Side-chain replacements in an antibody Fv modelled against an NfeD-like domain

The surface covered by the antibody on its target, an NfeD-like C-terminal domain-containing protein from Actinomycetes, comprised a helix near the N-terminus, several strands and adjoining loops. It combined exposed backbone, a hydrophobic patch around a tryptophan, and both basic and acidic side chains. All structures and effects on binding described here were computed, not measured.

Target sequence: MARDASAVGRVGELVHPTRGADGPGEVKVRIRGASEIYLAWSEEPLPAGTAVLVVESRGARTVDVVPWSSPLPD

Starting Fv: VH: QVQLVQSGAEVKKPGASVKVSCKASGYSFAYYFMHWVRQAPGQGLEWMGYILPRYGITKYNEKFKGKATMTSDTSASTAYMELSSLRSDDTAVYYCARVRPNNDFVMDYWGQGTTVTVSS VL: DIVMTQSPSTLSASVGDRVTITCKASQSIDLYLAWYQQKPGKAPKLLISDASTLRSGVPSRFSGSGSGTEFTLTISSLQPDDFATYFCQQTLILPTTFGQGTKLEIK

Predicted complex (target, then binder):
Amino acid sequence: MARDASAVGRVGELVHPTRGADGPGEVKVRIRGASEIYLAWSEEPLPAGTAVLVVESRGARTVDVVPWSSPLPD
Amino acid sequence: QVQLVQSGAEVKKPGASVKVSCKASGYSFAYYFMHWVRQAPGQGLEWMGYILPRYGITKYNEKFKGKATMTSDTSASTAYMELSSLRSDDTAVYYCARVRPNNDFVMDYWGQGTTVTVSS
Amino acid sequence: DIVMTQSPSTLSASVGDRVTITCKASQSIDLYLAWYQQKPGKAPKLLISDASTLRSGVPSRFSGSGSGTEFTLTISSLQPDDFATYFCQQTLILPTTFGQGTKLEIK
């Protein structure tokens, strides 16, 4: 439960699609060489393979995600 | 080059509010987290929260919920933090700091700080 | 919350000395630790991330080591520019927390 918060602010990749309000997908997040899988909710449906940013934890290995692209370098 | 320039020092009376600004340049403002950190006189650093400007998403340290409100204006590349119901123990230097996504809360660029003094 | 404890609180040293500052976490933070330098009246400056990764532009006399709960920052040959306050930060979980600081003073 408390370890779900360590995913917040991290980029992951969807391994199962999200269905918006109709259901979660699954996101794989790497934390120091280990991969963790969380149930992932997003506002809009997102396909598997989408890079996402974890923005909040709901507990019970469930997170909220938004679609993510790499920041532009400067 | 990456630069964060904060608004000037403020002197306020207890009960007032203050809004600190942090203008960013040299990078894609909307896609990086902006964190806020305070440092009371002679003290260490205390994390207050962040905003992700692209989505307007905020996260607050529980200690500052109801005290601090973080907002941003993407068109002005500026983050804001408002402190309400000021008390003397809100006297501190307030910093904005950039955090890259997937960089695990590491603050790679800092604003110069804004001193807020609350005195009667 | 993860409590970060630094030692010593104040360290007096001379130019050329090797100095070591210690940071202890109240629970394992793996390698999720950053070090910052702060000079009076200035914002903190990032030196090291991931316990040992030096930021570009930081002199090589700075090094970091450790994992889990105990970490060190080492300055191999102290220079005049290094007299400052140093903070560690755990970067694993929110709220991200800082050590209380170590003030490095000229002897």
């Amino acid at each position: 439960m408390a370890r779900d918060a360590s995913a917040v602010g991290r980029v992951g990749e969807l391994v199962h699609p999200t269905r918006g309000a109709d259901g979660p997908g699954e996101v794989k997040v790497r934390i120091r060489g280990a991969s963790e899988i969380y149930l992932a909710w997003s506002e809009e449906p997102l396909p598997a393979g989408t890079a996402v940013l974890v923005v909040e934890s709901r507990g019970a290995r469930t997170v909220d995600v938004v679609p993510w692209s790499s920041p532009l370098p400067d | 080059q990456v630069q964060l320039v904060q608004s000037g020092a403020e002197v306020k009376k207890p009960g007032a509010s203050v809004k600190v600004s942090c203008k960013a340049s040299g990078y894609s403002f909307a896609y990086y987290f902006m964190h806020w950190v305070r440092q009371a006189p002679g003290q260490g650093l205390e994390w207050m929260g962040y905003i992700l400007p692209r989505y307007g998403i905020t996260k607050y340290n529980e200690k500052f919920k109801g005290k601090a409100t973080m907002t941003s204006d993407t068109s002005a590349s500026t983050a804001y933090m408002e402190l309400s119901s000021l008390r003397s123990d809100d006297t501190a230097v307030y910093y904005c700091a950039r955090v890259r996504p997937n960089n695990d809360f590491v603050m790679d660029y800092w604003g110069q700080g804004t001193t807020v003094t609350v005195s009667s | 919350d993860i409590v970060m404890t630094q030692s010593p609180s104040t360290l007096s040293a001379s130019v050329g000395d090797r100095v070591t500052i210690t940071c202890k976490a109240s629970q394992s933070i793996d390698l999720y630790l950053a070090w910052y330098q702060q000079k009076p009246g200035k914002a903190p400056k990032l030196l090291i991330s991931d316990a040992s990764t030096l930021r570009s532009g930081v002199p090589s006399r700075f090094s970091g080591s450790g994992s889990g709960t105990e970490f060190t920052l080492t300055i191999s040959s102290l220079q005049p520019d290094d007299f400052a306050t140093y903070f560690c930060q755990q970067t694993l979980i929110l709220p991200t927390t800082f050590g209380q600081g170590t003030k490095l003073e000229i002897k």

Residues were numbered sequentially along each chain, not by an antibody scheme. The prefixes H: and L: mark the heavy and light chains, and unprefixed residues belong to the target.

In the starting model, H:Y31, H:Y32, H:F33, H:L52, H:Y55, H:I57 and H:P101 together covered G9, L53, V55, V66, W68 and P71. H:N102 hydrogen-bonded to the strand carrying G9 and V11, and salt bridges joined H:K59 to E56, H:D104 to R10 and L:D30 to R32. Each variant was built on and compared with the template, the best design up to that point.

H:S28N + L:D30G + L:L94P was predicted to weaken binding. In the template, H:S28 and L:L94 only grazed L72 and V8, respectively, whereas L:D30 paired with R32. The variant could not be placed reliably on the target. Loss of the charge pair, or a change in loop shape from glycine or proline, might have been responsible.

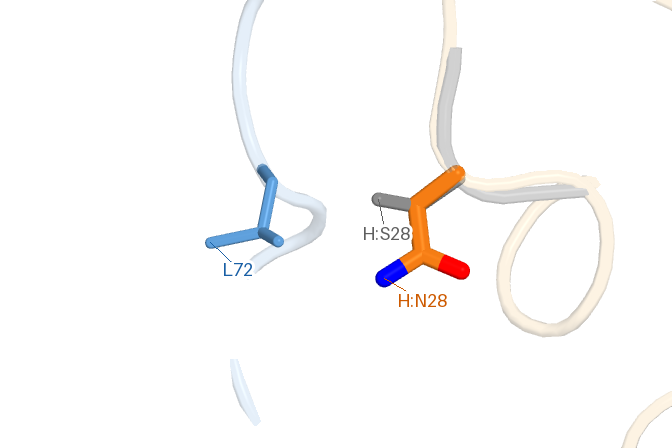
H:S28N is shown near L72 with the variant laid onto the template's pose; in all close-ups the old side chain is gray, the new one orange and target residues blue. Throughout, dashed lines are the polar contacts of just the one model drawn; the description keeps to bonds found in a majority of the models.

H:F33Y + H:Y55R + L:D30I also came out behind in the prediction. H:F33 had rested on G9 and L53, and H:Y55 had lain against V66 while hydrogen-bonding to the P67 backbone. No dependable binding geometry emerged. Adding a hydroxyl and a charge to this largely nonpolar region was plausibly costly, but could not be separated from removal of the L:D30 salt bridge.

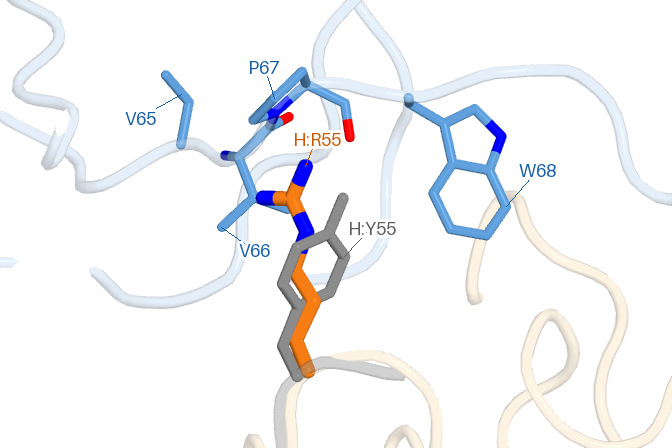
H:Y55R is shown with V66, P67 and W68, the variant overlaid on the template's pose.

With L:I93S, predicted affinity rose, and the variant became the template. The CDR-L3 isoleucine had pressed against A5 in the target helix, which the smaller serine only brushed. Elsewhere, H:R98 gained a salt bridge to D74 and L:Y32 lost its packing against I31. Trimming the side chain may have let the Fv settle differently on the target.

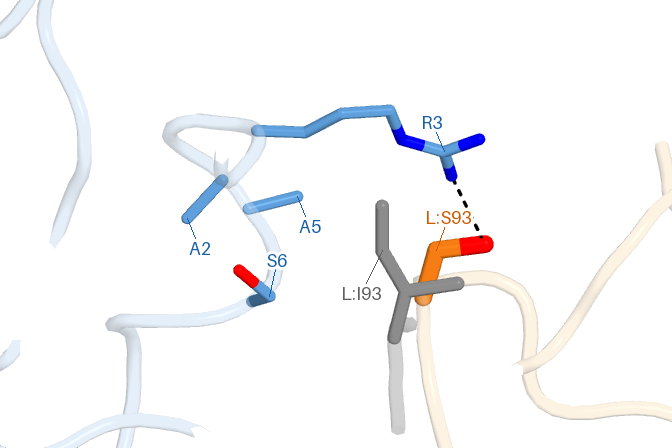
L:I93S is shown beside A2, R3, A5 and S6.

H:N103E was computed to be favorable and was carried forward. Neither asparagine nor glutamate at this CDR-H3 position made a persistent contact with the target, although L:L92 newly packed against A5. Direct contacts did not explain the gain; longer-range attraction to the target's arginines was one possibility.

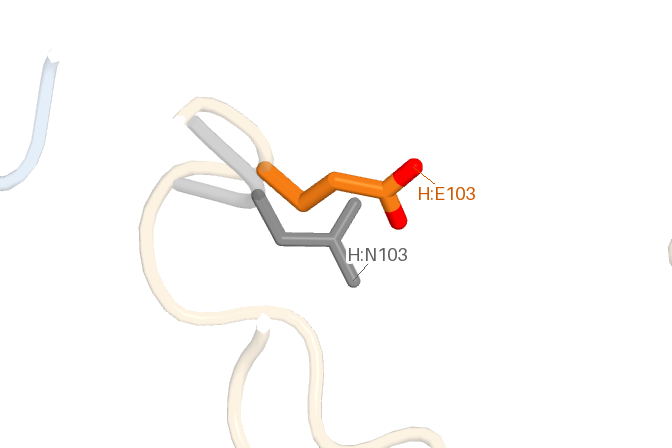
H:N103E is shown with no target residue close enough to be drawn.

H:D104F was expected to reduce affinity sharply. The CDR-H3 aspartate had formed a salt bridge with R10, and the phenylalanine variant had no well-defined bound position. A bulky, neutral ring cannot replace a carboxylate in an ion pair, so the result suggested that this site needed a compact acidic residue.

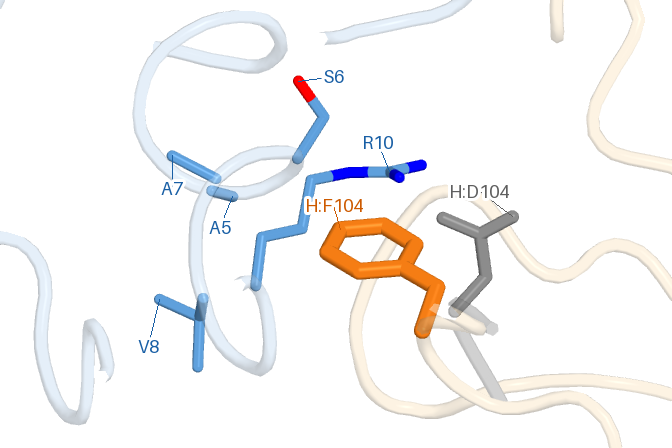
H:D104F is shown with A5, S6, V8 and R10.

H:R54K + L:L31S + L:L94T came out ahead in the prediction and became the template, retaining L:I93S and H:N103E. Where L:L31 had hardly reached R32, serine hydrogen-bonded to it, and H:D104 gained a salt bridge to the same arginine. H:K54 made less contact with W68 than H:R54 had, while neither L:L94 nor L:T94 engaged the target steadily. Better polar partners for R32 offered a likely explanation, although no replacement was tested alone.

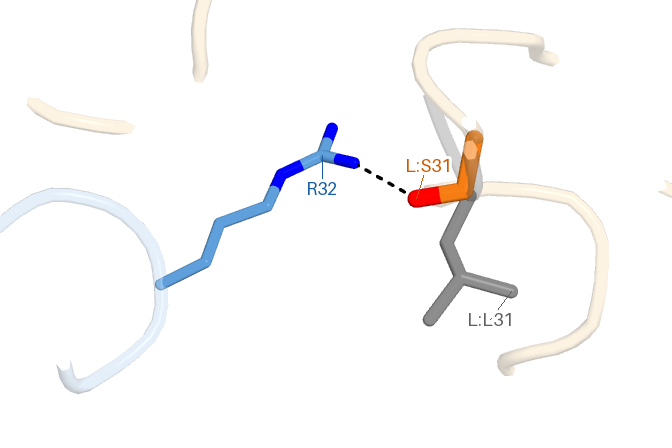
L:L31S is shown next to R32.

For H:Y55N + H:N102S + L:L92W, predicted affinity fell steeply. In the template, H:Y55 covered V66 and W68 and bonded to the P67 backbone, H:N102 hydrogen-bonded along G9, R10 and V11, and L:L92 skimmed A2, A5 and S6. The variant's placement was uncertain. Shortening two well-engaged side chains could have contributed, as could crowding the helix with tryptophan.

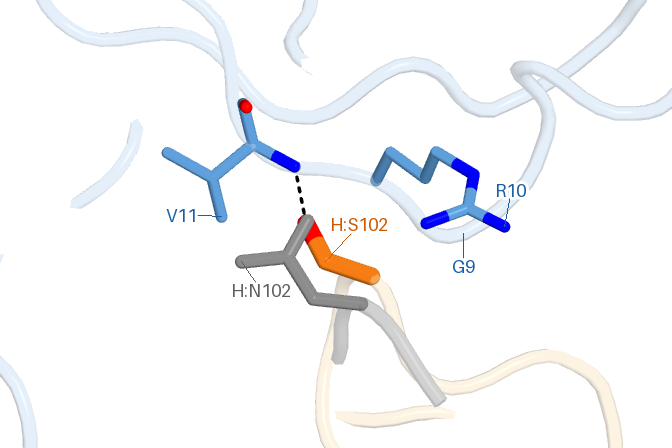
H:N102S is shown alongside G9, R10 and V11.

L:Y32H was computed to be unfavorable. The CDR-L1 tyrosine had packed against S6 and R32, whereas histidine made only glancing contact with R10, I31 and R32. New packing of L:L92 on S6 did not make up the difference. The larger six-membered ring probably gave the arginine a better surface to lie against.

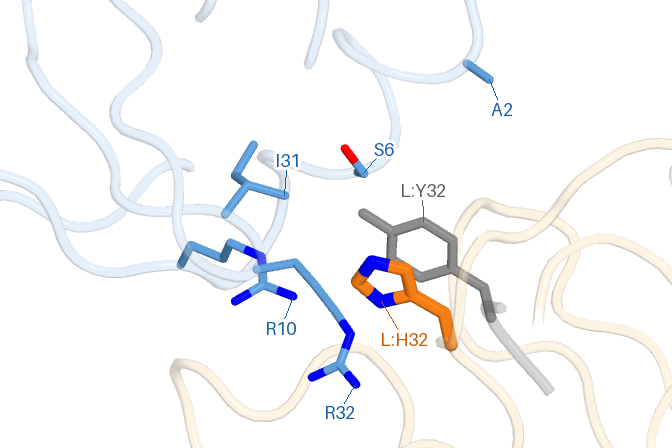
L:Y32H is shown among S6, R10, I31 and R32.

H:Y55M was predicted to weaken binding greatly. This CDR-H2 tyrosine had combined packing on V66 and W68 with a hydrogen bond to the P67 backbone, and without it the complex could not be modelled with confidence. Methionine is nonpolar but has neither a flat ring nor a hydroxyl, so hydrophobicity alone appeared insufficient. The earlier variants containing arginine or asparagine here fitted that reading.

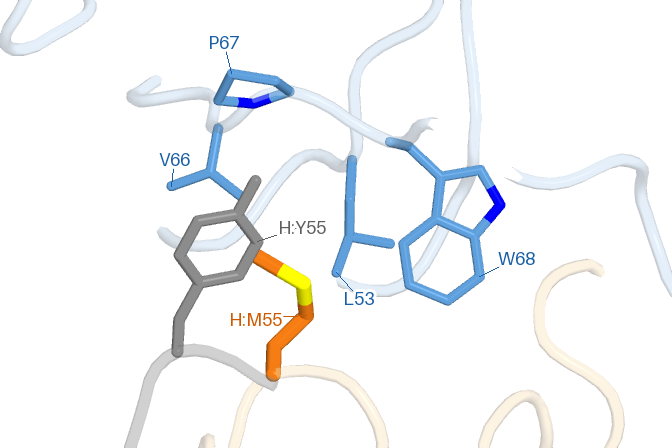
H:Y55M is shown with L53, V66, P67 and W68.

H:N102T came out far behind in the prediction. Asparagine had hydrogen-bonded along G9, R10 and V11, partly through its own backbone, and had packed against V11; the threonine variant lacked a reliable orientation. Even backbone bonds can depend on the side chain, because it influences loop conformation. Threonine, shorter and branched at the β-carbon, may have supplied neither the reach nor the shape required.

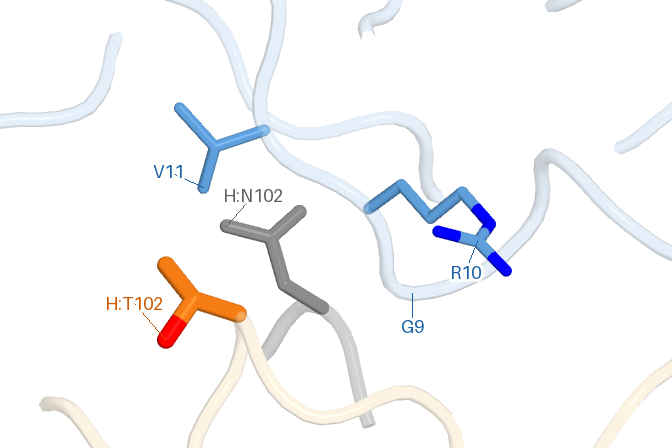
H:N102T is shown beside G9, R10 and V11.

Predicted affinity fell markedly with H:K59Y. The CDR-H2 lysine had formed a salt bridge with E56, a residue that tyrosine scarcely contacted. The loss most likely reflected removal of the positive charge facing this glutamate, although a poor fit of the rigid ring could have added to it.

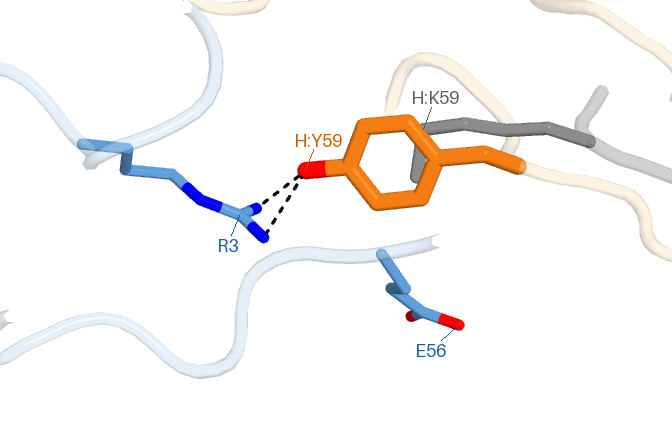
H:K59Y is shown with R3 and E56.

H:R100M was expected to reduce affinity. The CDR-H3 arginine had paired with D74 at the end of the target chain, whereas methionine found no lasting partner. H:Y55 gained packing against P67, which did not compensate. Loss of a positive charge near the acidic terminus was the simplest interpretation.

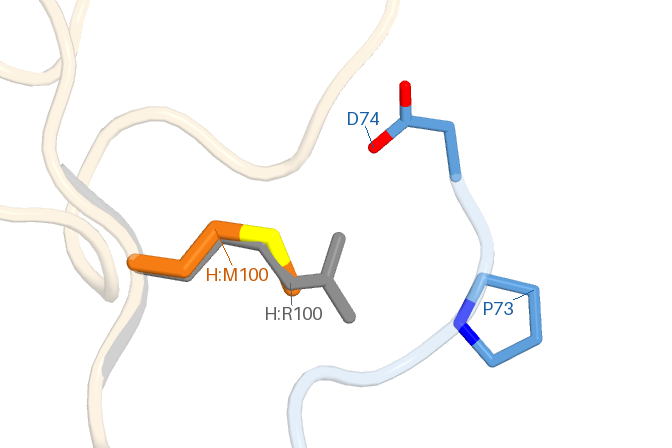
H:R100M is shown near P73 and D74.

H:L52Y + H:P101V + H:D104W was computed to be strongly unfavorable. H:L52 and H:P101 had both leaned on W68, and H:D104 had bridged R10 and R32. The new contacts could not be assigned with any certainty. The outcome resembled that of H:D104F, which also exchanged the acid for an aromatic residue, but the two replacements beside W68 may have shared the blame.

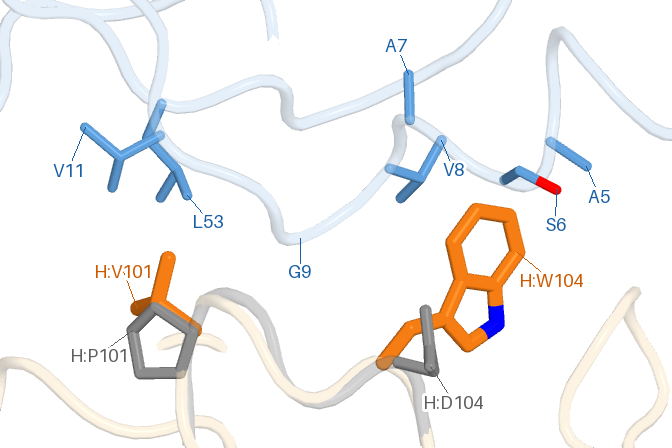
H:D104W and H:P101V are shown with A5 through G9, V11 and L53.

H:P101I left predicted affinity about unchanged, and the template was kept. Isoleucine preserved the proline's contact with W68 and also reached L53. However, H:F33 lost its own packing on L53, and both H:R98 and H:R100 lost their salt bridges to D74. The position seemed to accept a larger nonpolar residue, with contacts redistributed to no net benefit.

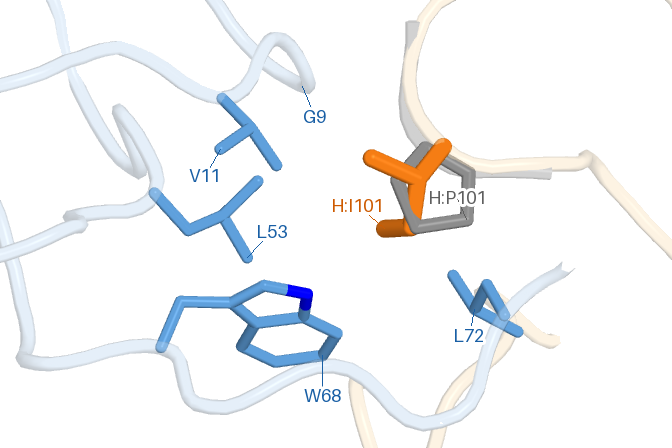
H:P101I is shown with G9, V11, L53, W68 and L72.

L:D30Q came out roughly level in the prediction and was not adopted. Although L:D30 had paired with R32 in the starting design, it had no stable target contact in this template, and neither did glutamine. The salt bridge between H:R100 and D74 again disappeared without evident cost, suggesting that this bridge alone did not account for the H:R100M result.

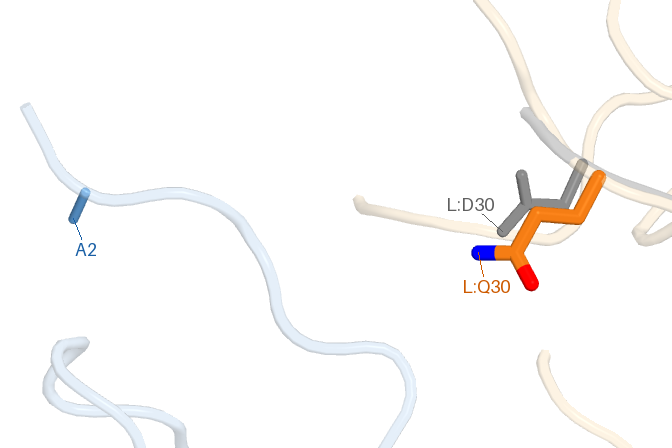
L:D30Q is shown near A2.

H:Y31A + H:Y32H + H:P101S was predicted to weaken binding severely. H:Y31 had spread across W68, S69 and P71, H:P101 had also met W68, and H:Y32 had lightly touched P71, L72 and D74. The variant yielded no trustworthy model of the complex. Stripping nonpolar cover from W68 and P71 was a plausible cause, though the share of each replacement remained unresolved.

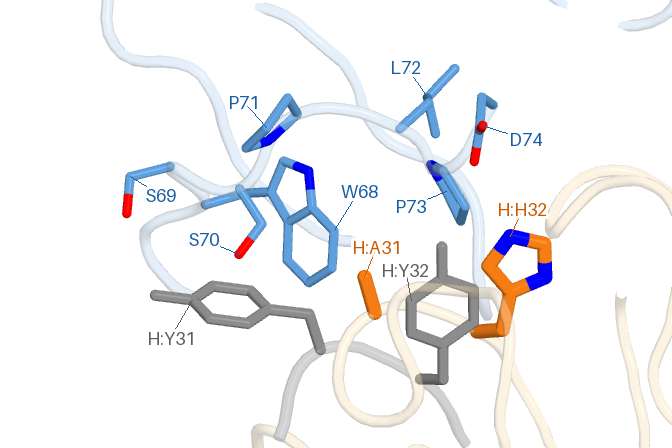
H:Y31A and H:Y32H are shown along the segment from W68 to D74.

H:S28T + H:R100K + L:Y32F was computed to be about neutral and was not carried forward. L:F32 lay against S6 and R32 as tyrosine had, implying that the ring mattered more than its hydroxyl. H:T28 lacked the serine's contact with P71, and neither H:K100 nor H:R98 paired with D74. Since lysine, unlike methionine, kept the positive charge, charge at that position may have counted for more than a fixed salt bridge. Offsetting effects among the three replacements could not be excluded.

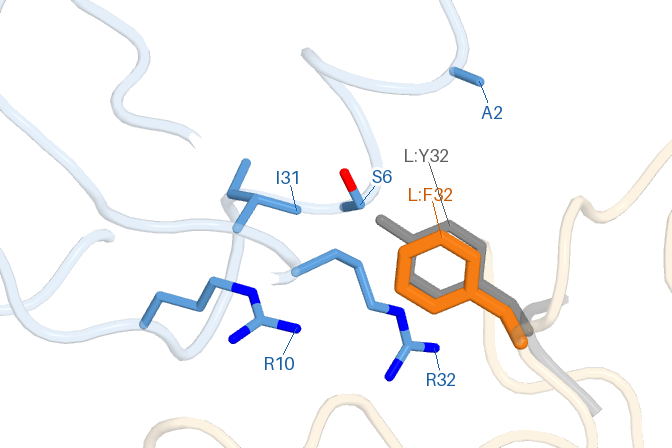
L:Y32F is shown among S6, R10, I31 and R32.

The best design overall carried H:R54K + H:N103E + L:L31S + L:I93S + L:L94T. It came out far ahead of the starting Fv in the prediction, and its interface was modelled with moderate confidence.

Final Fv: VH: QVQLVQSGAEVKKPGASVKVSCKASGYSFAYYFMHWVRQAPGQGLEWMGYILPKYGITKYNEKFKGKATMTSDTSASTAYMELSSLRSDDTAVYYCARVRPNEDFVMDYWGQGTTVTVSS VL: DIVMTQSPSTLSASVGDRVTITCKASQSIDSYLAWYQQKPGKAPKLLISDASTLRSGVPSRFSGSGSGTEFTLTISSLQPDDFATYFCQQTLSTPTTFGQGTKLEIK

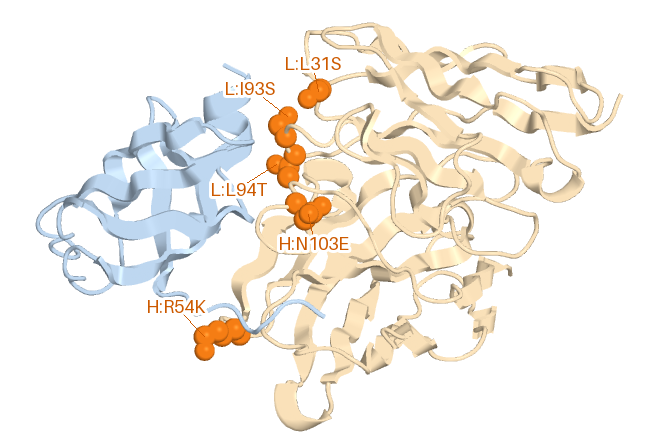
The whole final complex is shown with the target in pale blue, the Fv in pale orange and side chains that differ from the start as orange spheres.

Taken together, the predictions favored an interface anchored by the heavy chain. The clearest preferences were for tyrosine at H:55 against V66, P67 and W68, asparagine at H:102 along the strand from G9 to V11, aspartate at H:104 paired with R10 and R32, and lysine at H:59 opposite E56. A single replacement at any of these carried a large predicted penalty. Nonpolar cover of W68 by H:Y31, H:L52 and H:P101 also appeared useful, although that evidence came from combined replacements, and isoleucine was tolerated at H:101.

Around this core, the predictions favored a tyrosine or phenylalanine ring at L:32 against R32, a small side chain such as serine at L:93 beside the helix, glutamate at H:103 and probably a positive charge at H:100. A small hydrogen-bonding residue at L:31 was supported only as part of a combination, while the individual salt bridges to D74 seemed dispensable. The changes to avoid, according to the models, were exchanging the charged anchors for aromatic residues, giving up the six-membered rings at H:55 and L:32, and shortening the asparagine that bonded to the target's backbone.